Researcher: The target is a DUF1643 domain-containing protein from the Burkholderia cepacia complex: MVTESSSLFDALSGAELSEDDIYRWTLWRRWDLSKPDGILIGVNPSTADQIVPDPTVTRTCVRFQRLGLGGLIVLNLFAIRSPDRTIIYRHPDPVGSENDRKICDTLGAAMAKCAPGTKPFVLCGWGVEGRHRGRDEVVLGVLRSRGIVPHCLGLNKDGTPTHPLYKGYGVSPIQF

The starting design is a 75-residue minibinder: QKYSSKNYLSDEEARQALKRFVENIKEFVRENKDKVDEEDLQRAIAFFFQMLDIDESKFSDLIKELFEELLEELQ

The two are predicted to dock like this:
């Protein structure tokens, strides 16, 4: 059997985009390949990260390292790439046709890497925007049907999980 | 947008995390020698510090030592 390998950098850092680059299905960052990944579910990916480090991703890597995780996988309720998250209200297909399949595949792979009887750690931070098109309920349903208890760093008044960017590192995740 | 540059990992925690990261990279190199070059190894180490928001300048001697170990693994 011929061994196929990606570059070292693909194992540590990468992203999966649609062929037309309009959507980003997943992004990953890993610092300890011997430990499981945690998952962050946001509202939508930004394109500004190509030039400037993404502070939300960086801060989440640090947070997950302190939780004993070895990597981060980022998923989004809406896969459309934009620095302006209000695009989810304007674009005719902000979710992307493959997004739900990619979410399910990622969760399945993460579950397969977990010790028996455990589930992946999932942090949600999509804010009030996540209610659009009922996306939060769809994805929460996917998580809960797999026995995965979602976490967040706080709740907005309407019960949606807060965006994580400005939460201090001392804030512990809570179940919701 | 600004965020704190303070490192949540202590210097000792960062040293141990870097050592574990390098051991992971050595294993990858052993399995994929023909798909990894010196530039890849340099980028991986730099990426570790960026990914975890650690001040690389505090670890220059350790980085040199660990990078030499990675280069030996390529041979």
């Amino acid at each position: 059997m011929v061994t196929e390998s990606s570059s070292l950098f693909d194992a540590l850092s990468g992203a999966e985009l649609s062929e037309d680059d309009i959507y980003r299905w997943t992004l990953w960052r890993r610092w300890d390949l011997s430990k499981p990944d945690g998952i962050l579910i946001g509202v939508n990916p930004s394109t500004a990260d190509q030039i400037v480090p993404d502070p939300t991703v960086t801060r989440t890597c640090v947070r997950f390292q302190r939780l004993g995780l070895g990597g981060l996988i980022v998923l989004n309720l809406f896969a459309i790439r934009s620095p302006d998250r209000t695009i989810i209200y304007r674009h005719p297909d902000p979710v992307g046709s493959e997004n739900d399949r990619k979410i399910c595949d990622t969760l399945g792979a993460a579950m397969a890497k977990c010790a028996p009887g455990t589930k992946p750690f999932v942090l949600c931070g999509w804010g009030v925007e996540g209610r659009h098109r009922g996306r939060d309920e769809v994805v929460l349903g996917v998580l809960r049907s797999r026995g995965i208890v979602p976490h967040c760093l706080g709740l907005n008044k309407d019960g949606t999980p807060t965006h994580p960017l400005y939460k201090g590192y001392g804030v512990s995740p809570i179940q919701f | 947008q600004k965020y704190s540059s303070k490192n949540y990992l202590s210097d000792e925690e960062a040293r141990q995390a870097l050592k574990r990261f390098v051991e992971n990279i050595k294993e990858f190199v052993r399995e994929n020698k023909d798909k990894v070059d010196e530039e890849d190894l340099q980028r991986a180490i730099a990426f570790f510090f960026q990914m975890l928001d650690i001040d690389e300048s505090k670890f220059s001697d350790l980085i040199k030592e660990l990078f030499e170990e990675l280069l030996e693994e390529l041979q």

Where do they meet?

Modeller: The site includes the target's helical L8, F9 and L12, a strand and loop from R29 to K35, and helical C61, V62 and Q65. The binder faces it with F21, N24, I25 and F28 on its first helix, F47, M51 and L52 on its second, and Y8 in a loop. All structures and binding changes here are computed predictions, unconfirmed by measurement.

Researcher: The first step mutates the binder from L to Q at position 52 and D to L at position 53. Is that tolerated without loss of predicted affinity?

Modeller: No, much of it is lost. L52, ending the second helix, packs against the target's W31, C61 and Q65, and neighbouring D53 against T58. The variant has no reliable pose. Putting a polar amide on a largely hydrophobic patch may be costly, but the two mutations can't be separated.

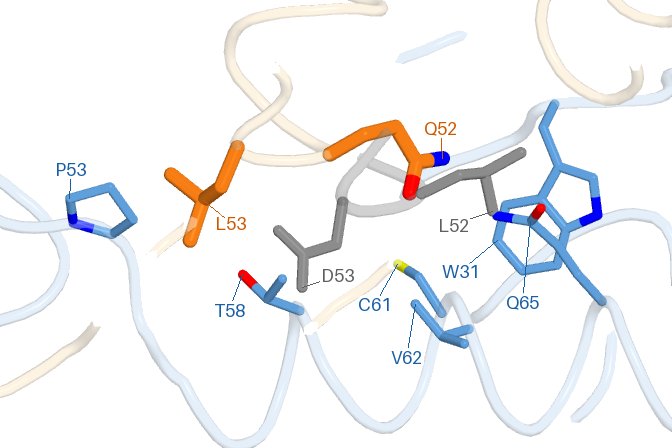
L to Q at position 52 and D to L at position 53 near target W31, T58 and C61, with old side chains gray, new ones orange and target residues blue. Dashes in these pictures mark polar contacts in a single prediction; the text goes by what most predictions agree on, which may be fewer bonds.

Researcher: I need something modelled to be at least as good as the parent sequence, the best design so far. Does I to K at position 25 clear that bar?

Modeller: No, it falls far short. I25 rests on the target's L8 and L12, and with lysine the binder can't be placed confidently. Burying a charge against two leucines is the likely problem.

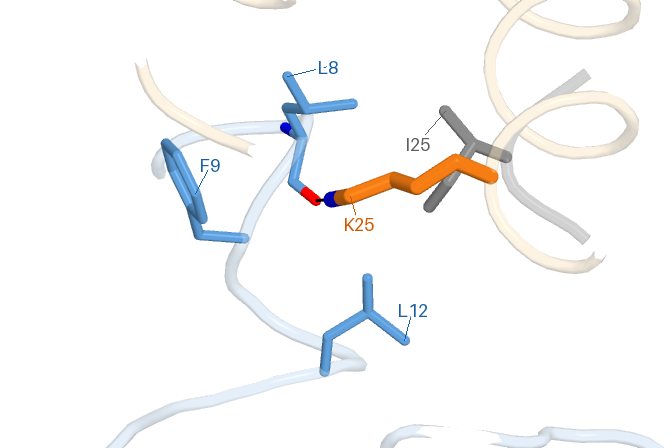
I to K at position 25, with target L8, F9 and L12.

Researcher: Are F to H at position 21 and F to M at position 28 likely to hurt the interaction?

Modeller: Yes, probably badly. H21 keeps the phenylalanine's contacts with target L12 and W31 and adds a hydrogen bond to W31's backbone. M28 stays on target L8 but trades S7 for L33. Binder N24 loses its hydrogen bond to L33, and I25 leaves L12. Replacing both phenyl rings seems to unsettle the first helix's fit.

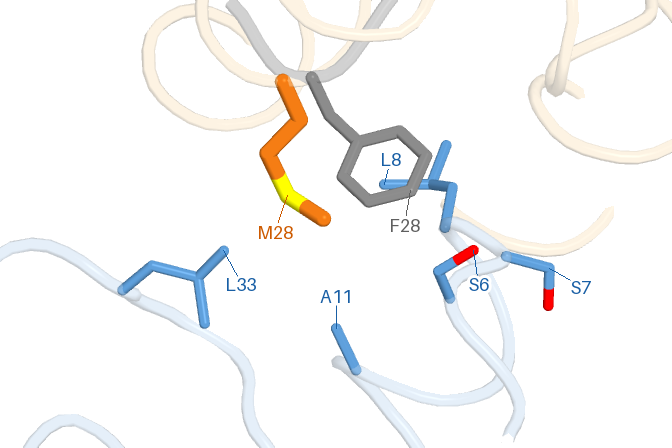
F to M at position 28, with target S7, L8, A11 and L33.

Researcher: Does N to S at position 24 leave predicted affinity intact?

Modeller: It actually rises a great deal. N24 packs on target L33 and hydrogen-bonds to the backbones of L33 and S34. Serine gives up the S34 bond, keeps the L33 contacts and adds packing on D32. A shorter polar side chain may let the helix settle closer to this loop. S24 joins the parent sequence.

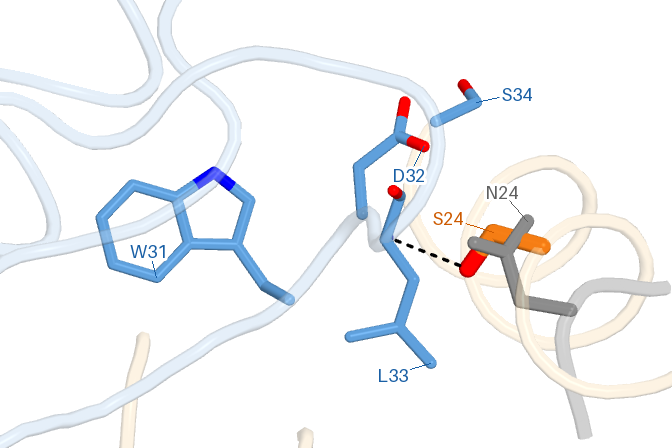
N to S at position 24, with target D32, L33 and S34.

Researcher: Describe how L to F at position 52 is expected to bind compared with this parent sequence.

Modeller: About as well. L52 now packs on target W31, C61, V62 and Q65, and phenylalanine reaches the same residues, while binder Y8 picks up T58. The patch apparently accepts either sizeable hydrophobic side chain. With no clear gain, leucine stays.

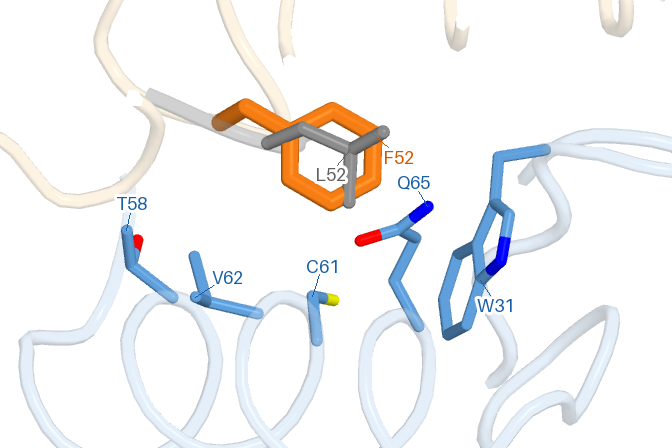
L to F at position 52, with target W31, C61, V62 and Q65.

Researcher: Claim: A to L at position 44 gives a better predicted binder. Agree or disagree?

Modeller: Disagree; it is predicted to be much worse. A44, on the second helix, only grazes target L8, F9 and L12. Leucine packs against L8 and F9, but binder I25 loses L8 and F28 loses S7. The extra bulk probably pushes the target away from the first helix.

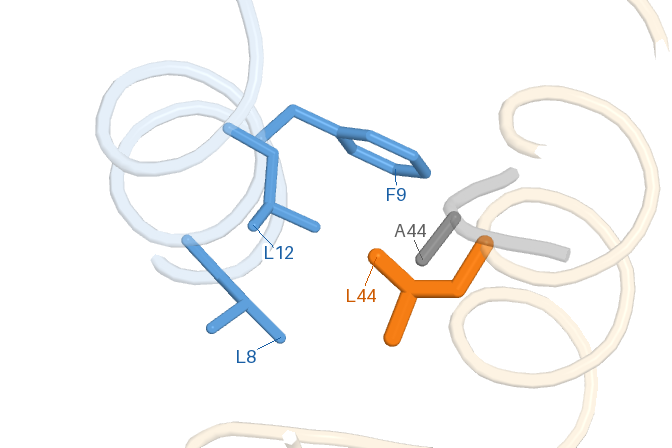
A to L at position 44, with target L8, F9 and L12.

Researcher: Are I to L at position 25 and F to Y at position 47 tolerated together?

Modeller: No, modelled affinity drops. In the parent sequence I25 touches target L8 and L33, whereas leucine holds only L8. F47 lies on target F9, S13 and R29; tyrosine swaps R29 for L12 and R30, hydrogen-bonding to both their backbones. Binder M51 loses R30. The new bonds may not repay the disturbed packing, though either mutation could be responsible.

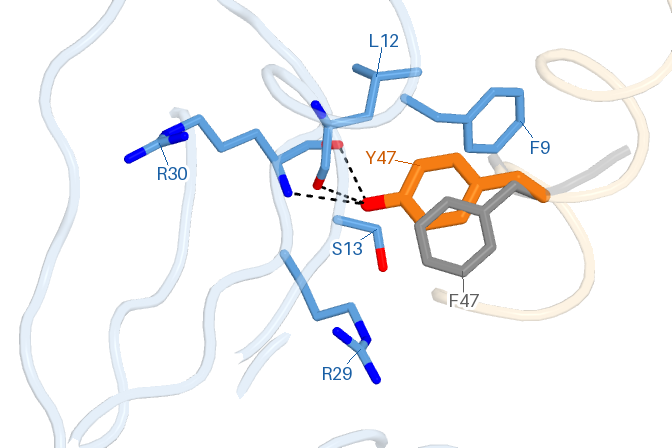
F to Y at position 47, with target F9, L12, S13, R29 and R30.

Researcher: Does D to F at position 40 at least match the parent sequence?

Modeller: No, it is predicted to fall well below it. D40, on the second helix, just brushes target S6 and L8. Phenylalanine packs on S5, L8 and F9, and binder N7 and K35 gain contacts with Y169 and L8 respectively. However, binder Y8 loses Y169, I25 loses L8 and F28 loses S7. As at position 44, added bulk appears to displace existing packing.

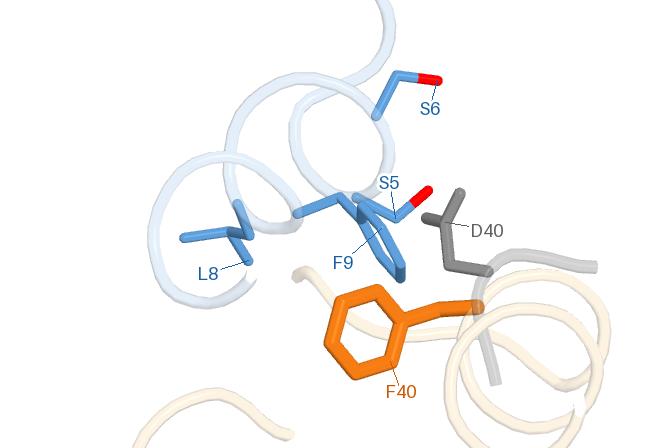
D to F at position 40, with target S5, S6, L8 and F9.

Researcher: Is F to Y at position 48 likely to harm binding?

Modeller: Yes, the predicted harm is large. Both rings pack from the second helix onto target W31, and binder N7 replaces Y8 against target Y169. Those contacts hardly explain the loss. Possibly the added hydroxyl is buried without a hydrogen-bonding partner.

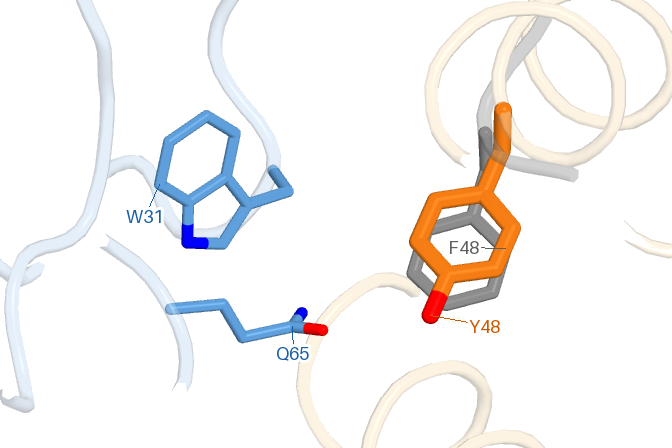
F to Y at position 48, with target W31 and Q65.

Researcher: Does computed affinity survive L to K at position 52?

Modeller: No, it drops sharply. Lysine keeps the leucine's contacts with target W31, C61 and Q65 and hydrogen-bonds to Q65 and the C61 backbone, but loses V62. Since phenylalanine is tolerated here, I infer that hydrophobic coverage matters, and that these bonds can't pay for stripping water from a charge.

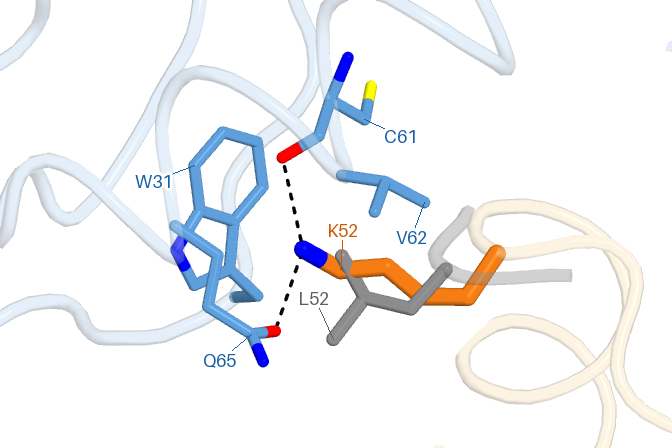
L to K at position 52, with target W31, C61, V62 and Q65.

Researcher: How does the variant with Y to F at position 8 and L to A at position 52 compare?

Modeller: It is expected to bind far more weakly. Binder Y8 rests on target Y169, while F8 lies on T58 instead. Alanine keeps no lasting hold on the leucine's patch around target W31, and binder M51 loses R29 and R30. Alanine is plausibly too short, but the shift at position 8 may contribute.

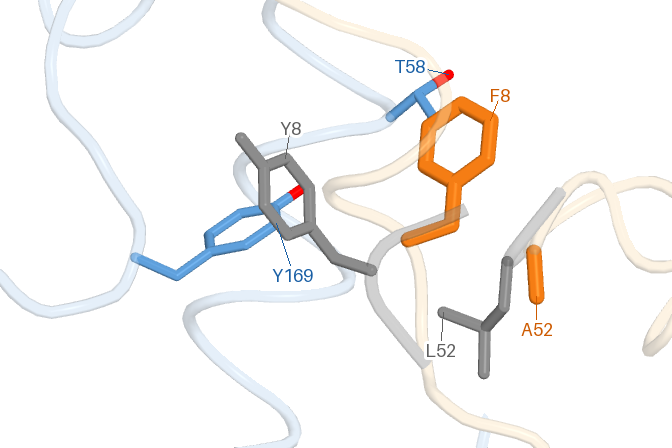
Y to F at position 8 and L to A at position 52, with target T58 and Y169 and the old binder overlaid on the new pose.

Researcher: Claim: F to L at position 21 improves modelled binding. Do you agree?

Modeller: No, it makes it much worse. F21 spans target L12 and W31, while leucine reaches only W31. Binder L52 also loses Q65, although binder Q50 gains a hydrogen bond to the backbone of target I51. Together with the histidine variant, this suggests a need for a ring that is both large and nonpolar.

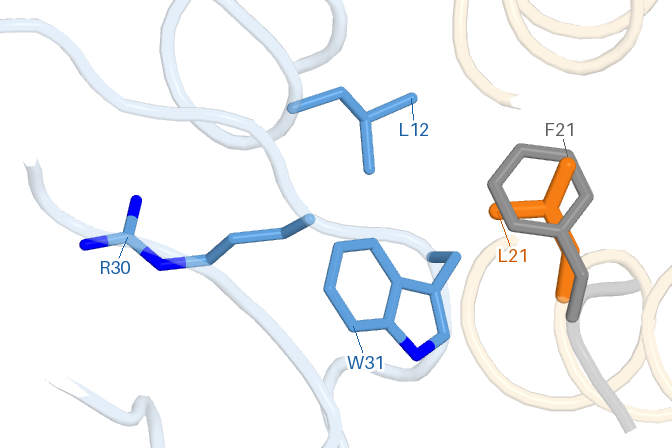
F to L at position 21, with target L12, R30 and W31.

Researcher: Can the binder take Q to V at position 50 and L to Q at position 52 without losing affinity?

Modeller: No, a heavy loss is predicted. Binder Q50 only skims target T58, and valine has no persistent contact. Q52 keeps target W31 and hydrogen-bonds to Q65 but gives up the leucine's packing on C61, V62 and Q65. Binder V36 loses L8, and M51 loses W31. This fits a hydrophobic preference at position 52, though valine, a poor helix former, may share the blame.

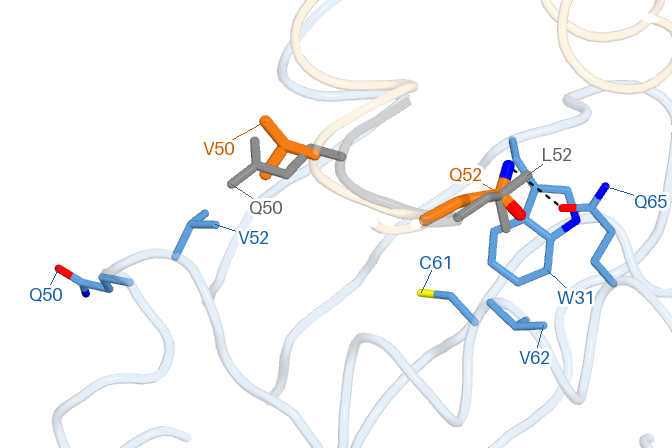
Q to V at position 50 and L to Q at position 52, with target W31, C61, V62 and Q65.

Researcher: Do Y to P at position 8 and S to V at position 24 reach the parent sequence's level?

Modeller: No, predicted binding falls a long way short. P8 keeps the tyrosine's contact with target Y169 and adds V62 and R66. V24 still touches target L33 but loses the serine's backbone hydrogen bond and its packing on D32. The missing hydroxyl could explain the result, as could proline constraining the loop.

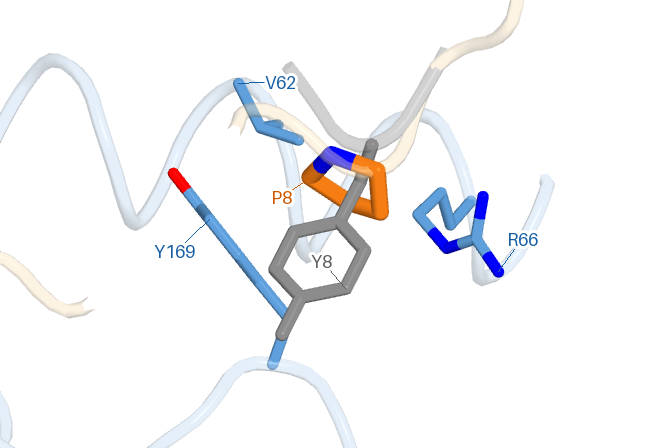
Y to P at position 8, with target V62, R66 and Y169.

Researcher: Are K to R at position 2 and E to P at position 27 likely to weaken the interaction?

Modeller: No, they are predicted to help. Neither position makes lasting contact with the target, before or after. Position 2 stays positively charged in a loop, while position 27 loses a negative charge and gains a proline, which usually strains a helix. The contacts don't explain the gain, and neither mutation can be credited alone. Both are carried forward.

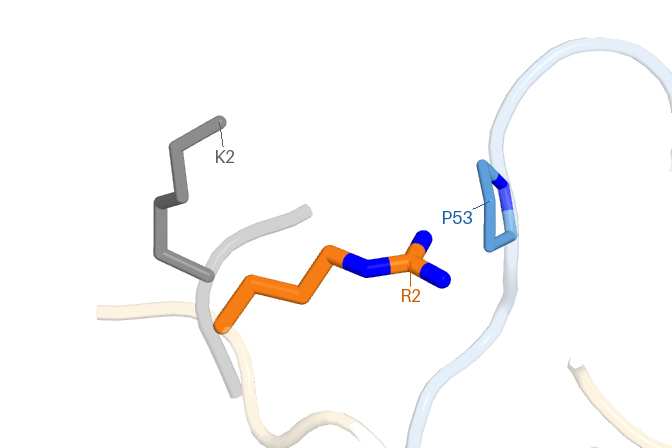
K to R at position 2, with target P53.

Researcher: Which design is best overall?

Modeller: The one carrying K to R at position 2, N to S at position 24 and E to P at position 27. It is predicted to bind far better than the start, with a confidently modelled interface: QRYSSKNYLSDEEARQALKRFVESIKPFVRENKDKVDEEDLQRAIAFFFQMLDIDESKFSDLIKELFEELLEELQ

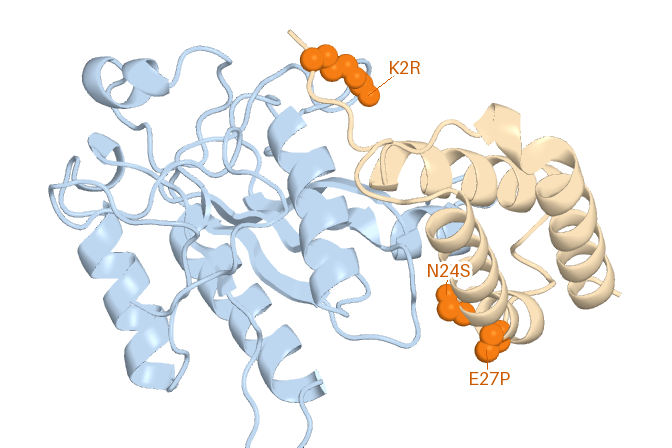
The final complex, with the target pale blue, the binder pale orange and side chains that differ from the start as orange spheres.

Researcher: What does this target want from a binder?

Modeller: The predictions favor hydrophobic packing around its W31 and its L8, F9 and L12. On the binder, that means phenylalanine at 21 and 48, isoleucine at 25, and leucine or phenylalanine at 52. F28, F47, M51 and Y8 also carry the interface, though none is mutated alone. Position 24 does best with serine, small and able to hydrogen-bond to the target's L33 backbone.

They disfavor lysine at 25 or 52, extra bulk at 40 or 44, and a hydroxyl on the ring at 48. New hydrogen bonds or contacts are not expected to help when they cost the packing already there.